# Shaping a nanobody against a PTS sugar transporter subunit IIA

The target, PTS sugar transporter subunit IIA from Bacillaceae, offers a surface where helices and loops mix nonpolar side chains with charges and backbone groups. A binder must displace water here and repay that cost through close fit and suitable polar partners. Every statement about binding rests on computed structures, with nothing measured.

Target sequence: MMTALILAGHDQFPEGLKHTGEFISGSEAGVEICPLHSEESTDTYKEKLLSTINQMDEDAPVIVLCDLIGGTPFKAALEIARSTKKQVRIIAGINLPGLLTGIMLKDSLSVDELVKEIIKETQDSVKAF

Starting nanobody, 121 residues: QVQLVETGGGLVQPGGSLRLSCAASGFIFRKYIMGWARQVPGKGLEWVSYILNAGFMLYQDSVKGRFTISRDNAKSTVYLQMNSLKPEDTAVYYCATKKPPKPPKPSKISWGQGTQVTVSS

The two are predicted to dock like this:
């Protein structure tokens, strides 16, 4: 079963990262977004994220890709993961290389293998010159 | 339709190098993910490397630092430069292509016929 990817983050981060990922990959990436807007309460956001997760195929594993560890999208994802019967994994601190890795490999790897690859490429992509 | 033709396989000693080439036809090359997989004796098919048009590249851990994937869009060709070869790299190497996946359906993968790489003393 192909893993579902959801970008969950502040303001324009999810939309911007999705858009750039589609530009780089040359087609629609099949990535869902769940942005937190400044006017939304924590409870409203959590309901929105839960709705987004529930729109995925019932048996599909889900990876929630978050911008900031400890932020509202991250905390909402943790709460949902504890209360749902769906297989939900959470990655915080995602960047464009990590997203591209997810896009390219989500139909080829188990969710646990995919999480490992996304983390590896996210970390390995950061270099100083 | 989609055709992928691999060349460059052969017998090489440990520590040696080979360059695999894959000529592609039957699709708009620059729009497709290109890659390599290998069938290791006694193991299943495993991915080796993928490359996007923008030059984003992925490598399996066991080949990272030793193998380099590249593509030439003008020639519709993808390459795999294999350095510091080890006996465990012995396999049939397949060129592969797919569109980026779009949920809920995985992309269909098209394969070449494969080229044998044997690393042995």
């Amino acid at each position: 079963m192909m893993t579902a990817l959801i970008l969950a983050g502040h303001d324009q981060f999810p939309e911007g990262l999705k858009h750039t990922g589609e530009f780089i990959s040359g087609s629609e990436a099949g990535v869902e977004i769940c942005p937190l807007h400044s006017e939304e309460s924590t409870d409203t956001y959590k309901e929105k994220l839960l709705s987004t997760i529930n729109q995925m195929d019932e048996d599909a594993p889900v990876i929630v890709l978050c911008d900031l560890i400890g932020g509202t999208p991250f905390k909402a994802a943790l709460e949902i993961a504890r209360s749902t019967k769906k297989q939900v994994r959470i990655i915080a601190g995602i960047n464009l290389p990590g997203l591209l890795t997810g896009i390219m490999l989500k139909d080829s790897l188990s969710v646990d293998e995919l999480v490992k690859e996304i983390i590896k490429e996210t970390q390995d992509s950061v270099k100083a010159f | 339709q989609v055709q992928l033709v691999e060349t460059g396989g052969g017998l090489v000693q440990p520590g040696g190098s080979l360059r695999l080439s894959c000529a592609a036809s039957g699709f708009i090359f620059r729009k497709y993910i290109m890659g390599w997989a290998r069938q290791v004796p006694g193991k299943g098919l495993e991915w080796v490397s993928y490359i996007l048009n923008a030059g984003f590249m992925l490598y399996q851990d066991s080949v990272k630092g030793r193998f380099t994937i590249s593509r030439d869009n003008a020639k519709s060709t993808v390459y795999l430069q294999m350095n510091s070869l080890k006996p465990e790299d012995t396999a049939v190497y397949y060129c592969a292509t797919k569109k980026p996946p779009k949920p809920p359906k995985p992309s269909k993968i098209s394969w070449g016929q494969g080229t044998q790489v044997t690393v042995s003393s």

Numbering runs sequentially along each chain, without an antibody scheme. Mutations are always in the binder, and each variant is built on and compared with the working design, the best so far. The starting nanobody has no reliably predicted placement on the target.

## Variant 1

Phenylalanine 56 to histidine in CDR2 is paired with proline 104 to valine in CDR3. Neither original residue has assignable contacts. The pair is predicted to be deleterious. Placement stays uncertain, so contacts cannot explain the decline.

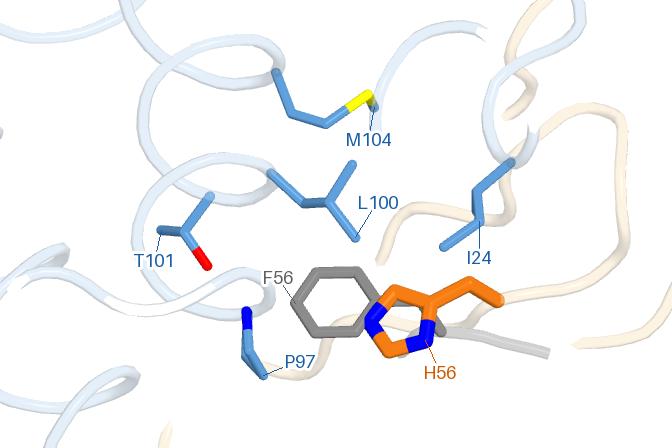
Phenylalanine 56 to histidine near target Pro97, Leu100 and Met104, with old side chains gray, new ones orange and target residues blue. Throughout, dashed lines are the polar contacts of just the one model drawn; the text follows the consensus of the predictions, so the two can differ.

## Variant 2

Phenylalanine 56 to tryptophan and leucine 58 to valine alter two CDR2 residues with no known partners yet. The modelled interface deteriorates. Enlarging one hydrophobic side chain while shortening another still yields no dependable pose.

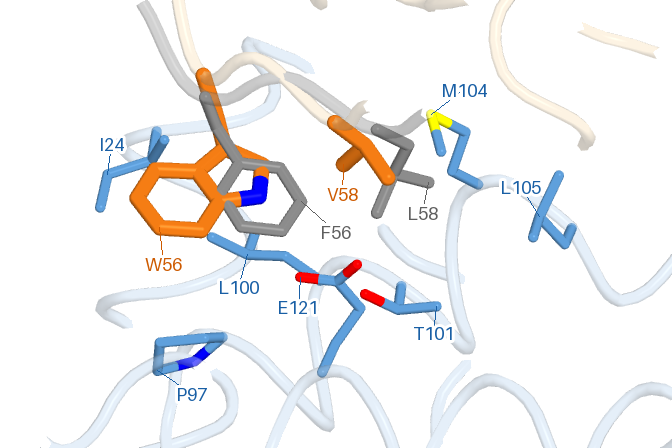
Phenylalanine 56 to tryptophan and leucine 58 to valine near target Leu100, Met104 and Leu105.

## Variant 3

Leucine 52 to methionine and alanine 54 to methionine also change CDR2 residues without defined contacts. The modelled interface improves greatly, and this becomes the working design.

A credible pose emerges. Met52 rests against target Ile24, Ser25, Leu100, Ile103 and Met104. Met54 covers target Phe23 and Ile24 and forms a backbone-to-backbone hydrogen bond with Ile24. Flexible, nonpolar methionine plausibly moulds to this hydrophobic patch, though neither mutation can be credited alone.

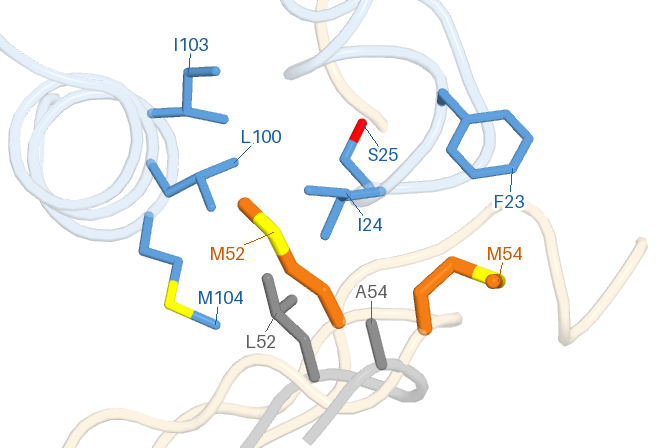
Leucine 52 to methionine and alanine 54 to methionine beside target Phe23, Ile24 and Met104.

## Variant 4

This variant combines lysine 31 to isoleucine, tyrosine 50 to tryptophan, methionine 54 to tyrosine and proline 106 to isoleucine. The backbone of Lys31 in CDR1 hydrogen-bonds to target Ser27, and Tyr50 lies against target Met104 and Leu105. Met54 holds target Phe23 and Ile24, while Pro106 grazes target Met2.

The set is predicted to be strongly deleterious. No reliable pose survives. Bulkier groups at 50 and 54 may crowd the patch, but the cause is not isolated.

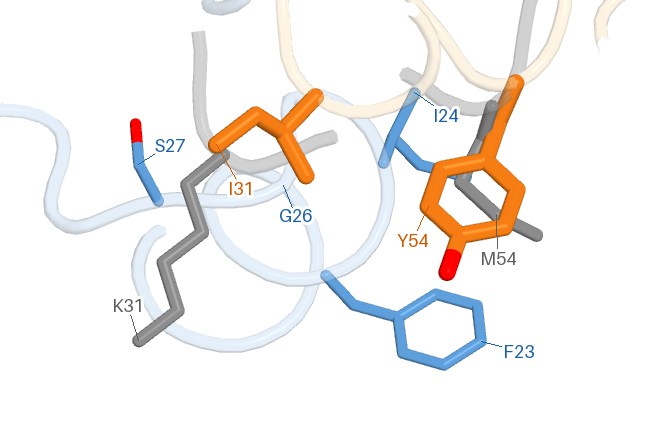
Methionine 54 to tyrosine and lysine 31 to isoleucine near target Phe23, Ile24 and Ser27.

## Variant 5

Arginine 30 to lysine accompanies isoleucine 51 to asparagine. Arg30 only brushes target Ser25 and Gly26, as Ile51 does target Met104. The modelled interface deteriorates.

Lys30 has no persistent partner, and Asn51 remains marginal. CDR3 loses contacts with target Glu28, Gly30 and Asp107. Position 51 usually faces the nanobody core, so a polar residue there may unsettle the loops.

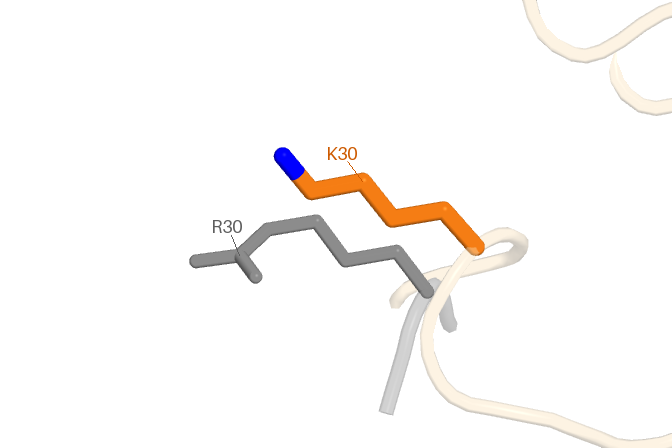
Arginine 30 to lysine, with no target residue close enough to draw.

## Variant 6

Lysine 31 to arginine replaces the residue whose backbone bonds to target Ser27. The change is predicted to be neutral and is not kept. Arg31 merely skims target residues 25–27, and CDR3 loses contacts with target residues 28–30, suggesting that these loop contacts are dispensable here.

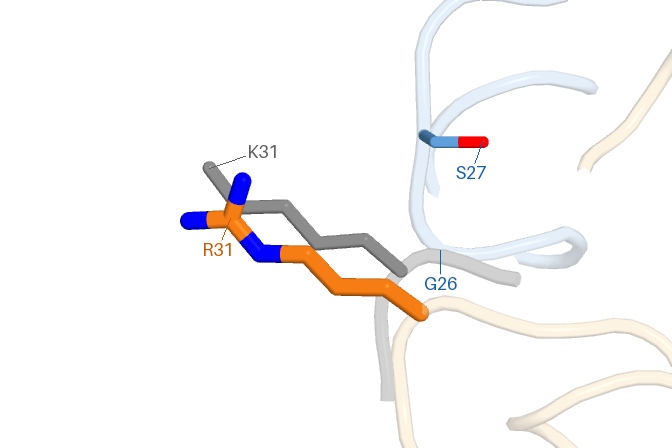
Lysine 31 to arginine beside target Gly26 and Ser27.

## Variant 7

Tyrosine 50 to phenylalanine comes with proline 106 to glycine. Tyr50 leans on target Met104 and Leu105, and Pro106 lightly meets target Met2. The modelled interface is essentially unchanged, and the working design stands. Both replacements keep those contacts, so the ring at 50 seems to matter more than its hydroxyl.

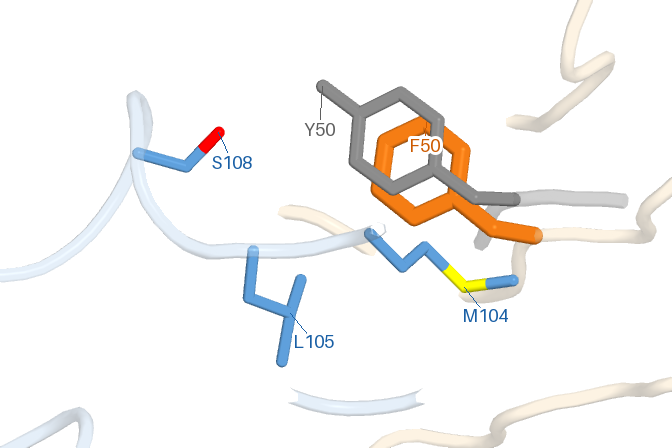
Tyrosine 50 to phenylalanine near target Met104, Leu105 and Ser108.

## Variant 8

The mutations are asparagine 53 to methionine, methionine 54 to tryptophan, proline 100 to threonine and proline 103 to arginine. Asn53 grazes target residues 24–26, and Met54 covers target Phe23 and Ile24. Pro100 and Pro103 sit against target Ala29 and Gly30, respectively.

Together they are predicted to be deleterious. Yet Met53 meets target Ser25, Thr100 hydrogen-bonds to target Ser25 and Ser27, and Arg103 forms a salt bridge with target Glu32. Trp54 bonds to the backbone of target Phe23, but the backbone pairing with Ile24 disappears, as do hydrogen bonds from binder Lys31, Lys98 and Pro101. The new polar contacts may not repay those losses.

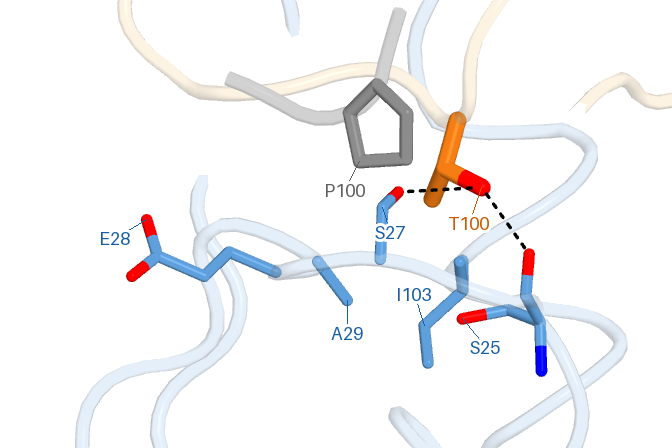
Proline 100 to threonine near target Ser25, Ser27 and Ala29.

## Variant 9

Phenylalanine 56 to tyrosine joins proline 106 to arginine. Phe56 nestles against target Pro97, Leu100 and Met104, while Pro106 brushes target Met2. The modelled interface deteriorates.

Tyr56 retains only Leu100, and Arg106 stays peripheral, by target Met1 and Met2. A hydroxyl may be unwelcome in this nonpolar spot, although the arginine could share the blame.

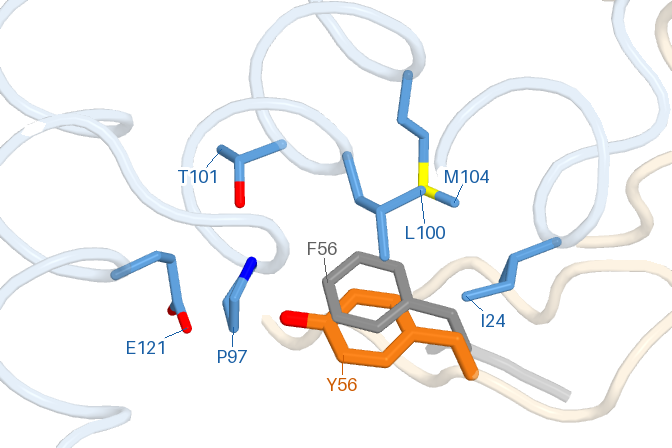
Phenylalanine 56 to tyrosine near target Pro97, Leu100 and Met104.

## Variant 10

Asparagine 53 to alanine trims a residue in glancing contact with target Ile24, Ser25 and Gly26. This is predicted to be beneficial, and Ala53 enters the working design.

Alanine touches the same residues just as lightly, and some contacts elsewhere vanish, so contacts do not explain the gain. A small side chain may let CDR2 settle without burying an unpaired amide.

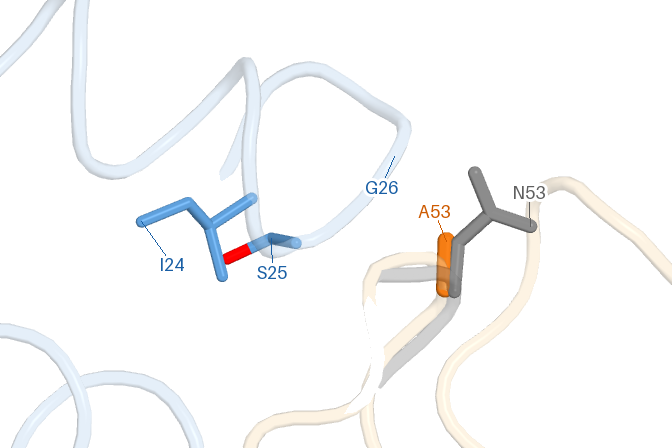
Asparagine 53 to alanine beside target Ile24, Ser25 and Gly26.

## Variant 11

Isoleucine 109 to leucine alters a CDR3 residue lying against target Asp107. The modelled interface deteriorates. Leu109 hardly reaches Asp107, suggesting that isoleucine's branching near the backbone fits this edge better.

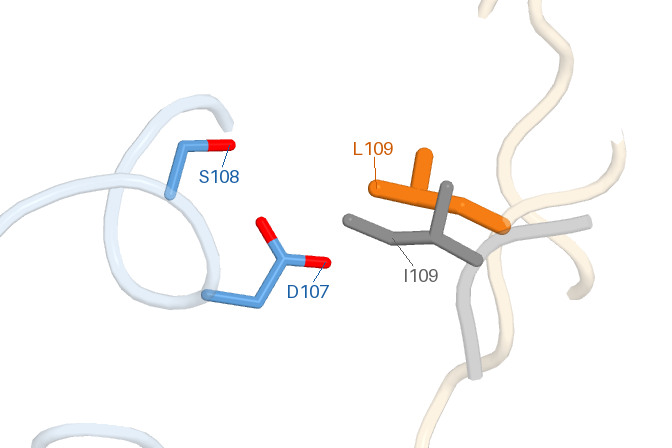
Isoleucine 109 to leucine near target Asp107 and Ser108.

## Variant 12

Proline 106 to valine changes a residue that now has no lasting target contact. The prediction is neutral, and proline stays. Val106 only skims target Met2 and Asp57, probably burying too little surface to matter.

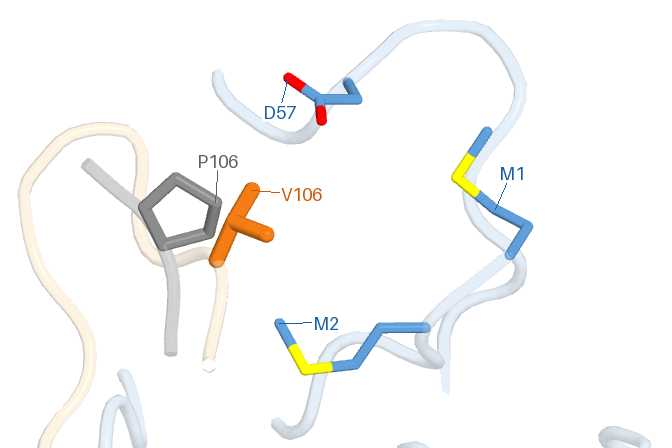
Proline 106 to valine near target Met1, Met2 and Asp57.

## Variant 13

Methionine 52 to tyrosine replaces the side chain lodged among target Ile24, Ser25, Leu100, Ile103 and Met104. The modelled interface deteriorates sharply.

Tyr52 hydrogen-bonds to the backbone of target Leu100 but loses Ile103 and Met104. Binder Phe56 also parts from target Met104. The rigid ring is probably too bulky for this recess, whatever its hydroxyl gains.

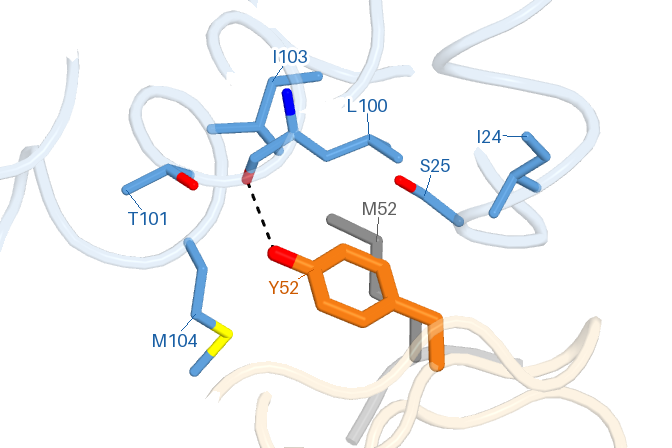
Methionine 52 to tyrosine among target Ile24, Leu100, Ile103 and Met104.

## Variant 14

Methionine 52 to alanine is combined with lysine 98 to isoleucine in CDR3. Met52 occupies the same recess, while Lys98 forms a salt bridge with target Asp107 and hydrogen-bonds to the backbone of target Met104. The pair is predicted to be beneficial, and both are carried forward.

Ala52 still meets target Ile24, Ser25 and Met104. Ile98 and binder Ile33 now rest against target Met104, while binder Tyr50 leaves it and bonds to target Ser108. Nonpolar packing may outweigh a salt bridge that is costly to desolvate, but the two mutations' contributions cannot be separated.

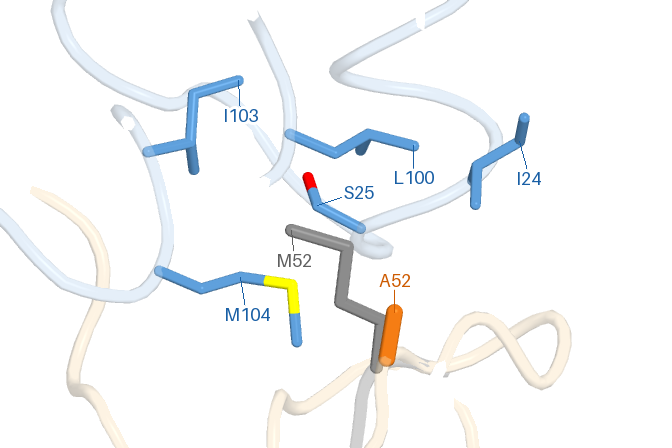
Methionine 52 to alanine near target Ile24, Ser25 and Met104.

## Variant 15

Leucine 58 to isoleucine accompanies proline 100 to valine, proline 101 to glycine and proline 104 to glycine. Leu58 contacts target Thr101, Met104, Leu105 and Glu121. Pro100 meets target Ser27, Pro101 meets target Ala29, and Pro104 has no consistent partner. The modelled interface improves, and the whole set joins the working design.

Ile58 keeps its partners except Thr101. Val100 lies against target Glu28, Ala29 and Ile103, and the glycines touch only lightly. Binder Pro103 settles onto target Gly30, Val31 and Glu32. A more flexible CDR3 may follow the target loop better, though no mutation is isolated.

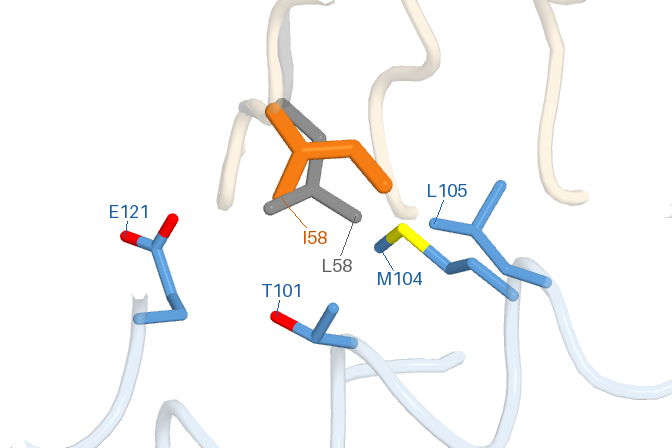
Leucine 58 to isoleucine near target Met104, Leu105 and Glu121.

## Variant 16

Alanine 53 to asparagine is paired with proline 103 to asparagine. Ala53 now shares a backbone hydrogen bond with target Ile24, and Pro103 spans target residues 30–32. The predicted effect is strongly deleterious.

Asn53 loses that bond, Asn103 keeps only Glu32, and binder Val100 leaves target Glu28 and Ala29. Variant 10 already favors alanine at 53, and losing the proline may also loosen CDR3.

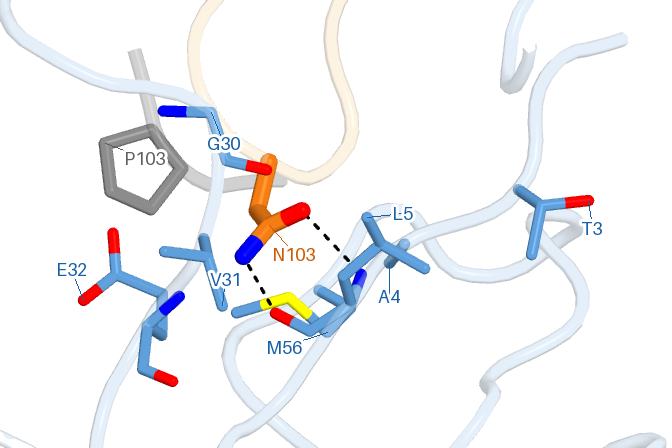
Proline 103 to asparagine near target Gly30, Val31 and Glu32.

## Variant 17

Proline 103 to glutamate comes with isoleucine 109 to tyrosine. Pro103 covers target residues 30–32, while Ile109 now just brushes target Asp107 and Ser108. The modelled interface deteriorates severely.

Glu103 gives up that packing and brings a negative charge close to target Glu32. Tyr109 bonds to target Ser108, but binder Ser107 loses its bond to target Lys106. Repulsion is a plausible cause, though the tyrosine may contribute.

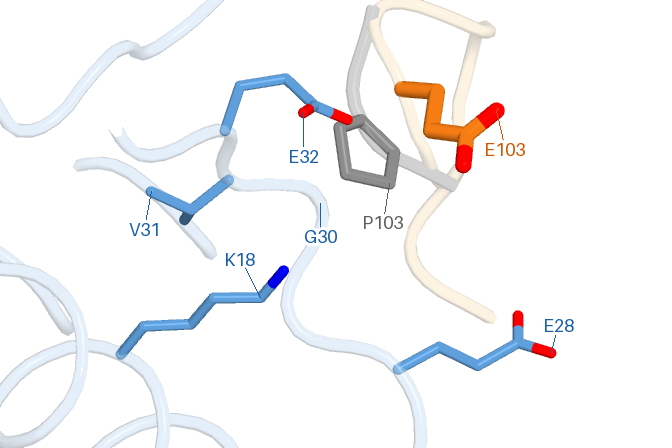
Proline 103 to glutamate near target Gly30, Val31 and Glu32.

## What the predictions favor

Variant 15 is the best overall, with a confidently modelled interface far better than the start. It carries Ala52, Ala53, Met54, Ile58, Ile98, Val100, Gly101 and Gly104.

Final sequence: QVQLVETGGGLVQPGGSLRLSCAASGFIFRKYIMGWARQVPGKGLEWVSYIAAMGFMIYQDSVKGRFTISRDNAKSTVYLQMNSLKPEDTAVYYCATIKVGKPGKPSKISWGQGTQVTVSS

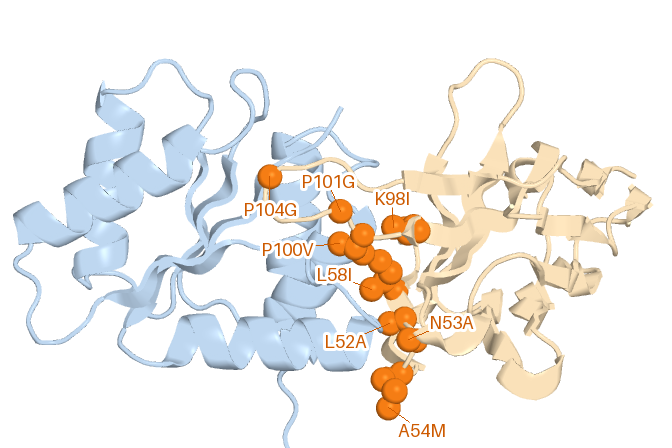
The final complex, target pale blue and binder pale orange, with side chains that differ from the start as orange spheres.

The predictions favor nonpolar coverage of the target's helices, led by CDR2. Flexible Met54 covers target Phe23 and Ile24, and small alanines at 52 and 53 sit close, with the backbones of 53 and 54 bonding to Ile24. Hydrophobic Ile33, Trp47, Tyr50, Phe56 and Ile58 surround target Leu100, Met104 and Leu105.

In CDR3, compact nonpolar Val100 and Pro103 suit target residues 28–32, while position 106 tolerates small replacements. Polar contacts line the rim, where binder Ser107 bonds to target Lys106 and Asp107. Binder Asp61 pairs with target Lys120, despite nearby target Glu117.

The clearest things to avoid are tyrosine at 52, asparagine at 53 and leucine at 109. Combined mutations also argue against aromatics at 54, replacing Phe56, and polar residues at 103, especially an acid facing target Glu32. Added hydrogen bonds or salt bridges are not predicted to compensate for a poorer fit.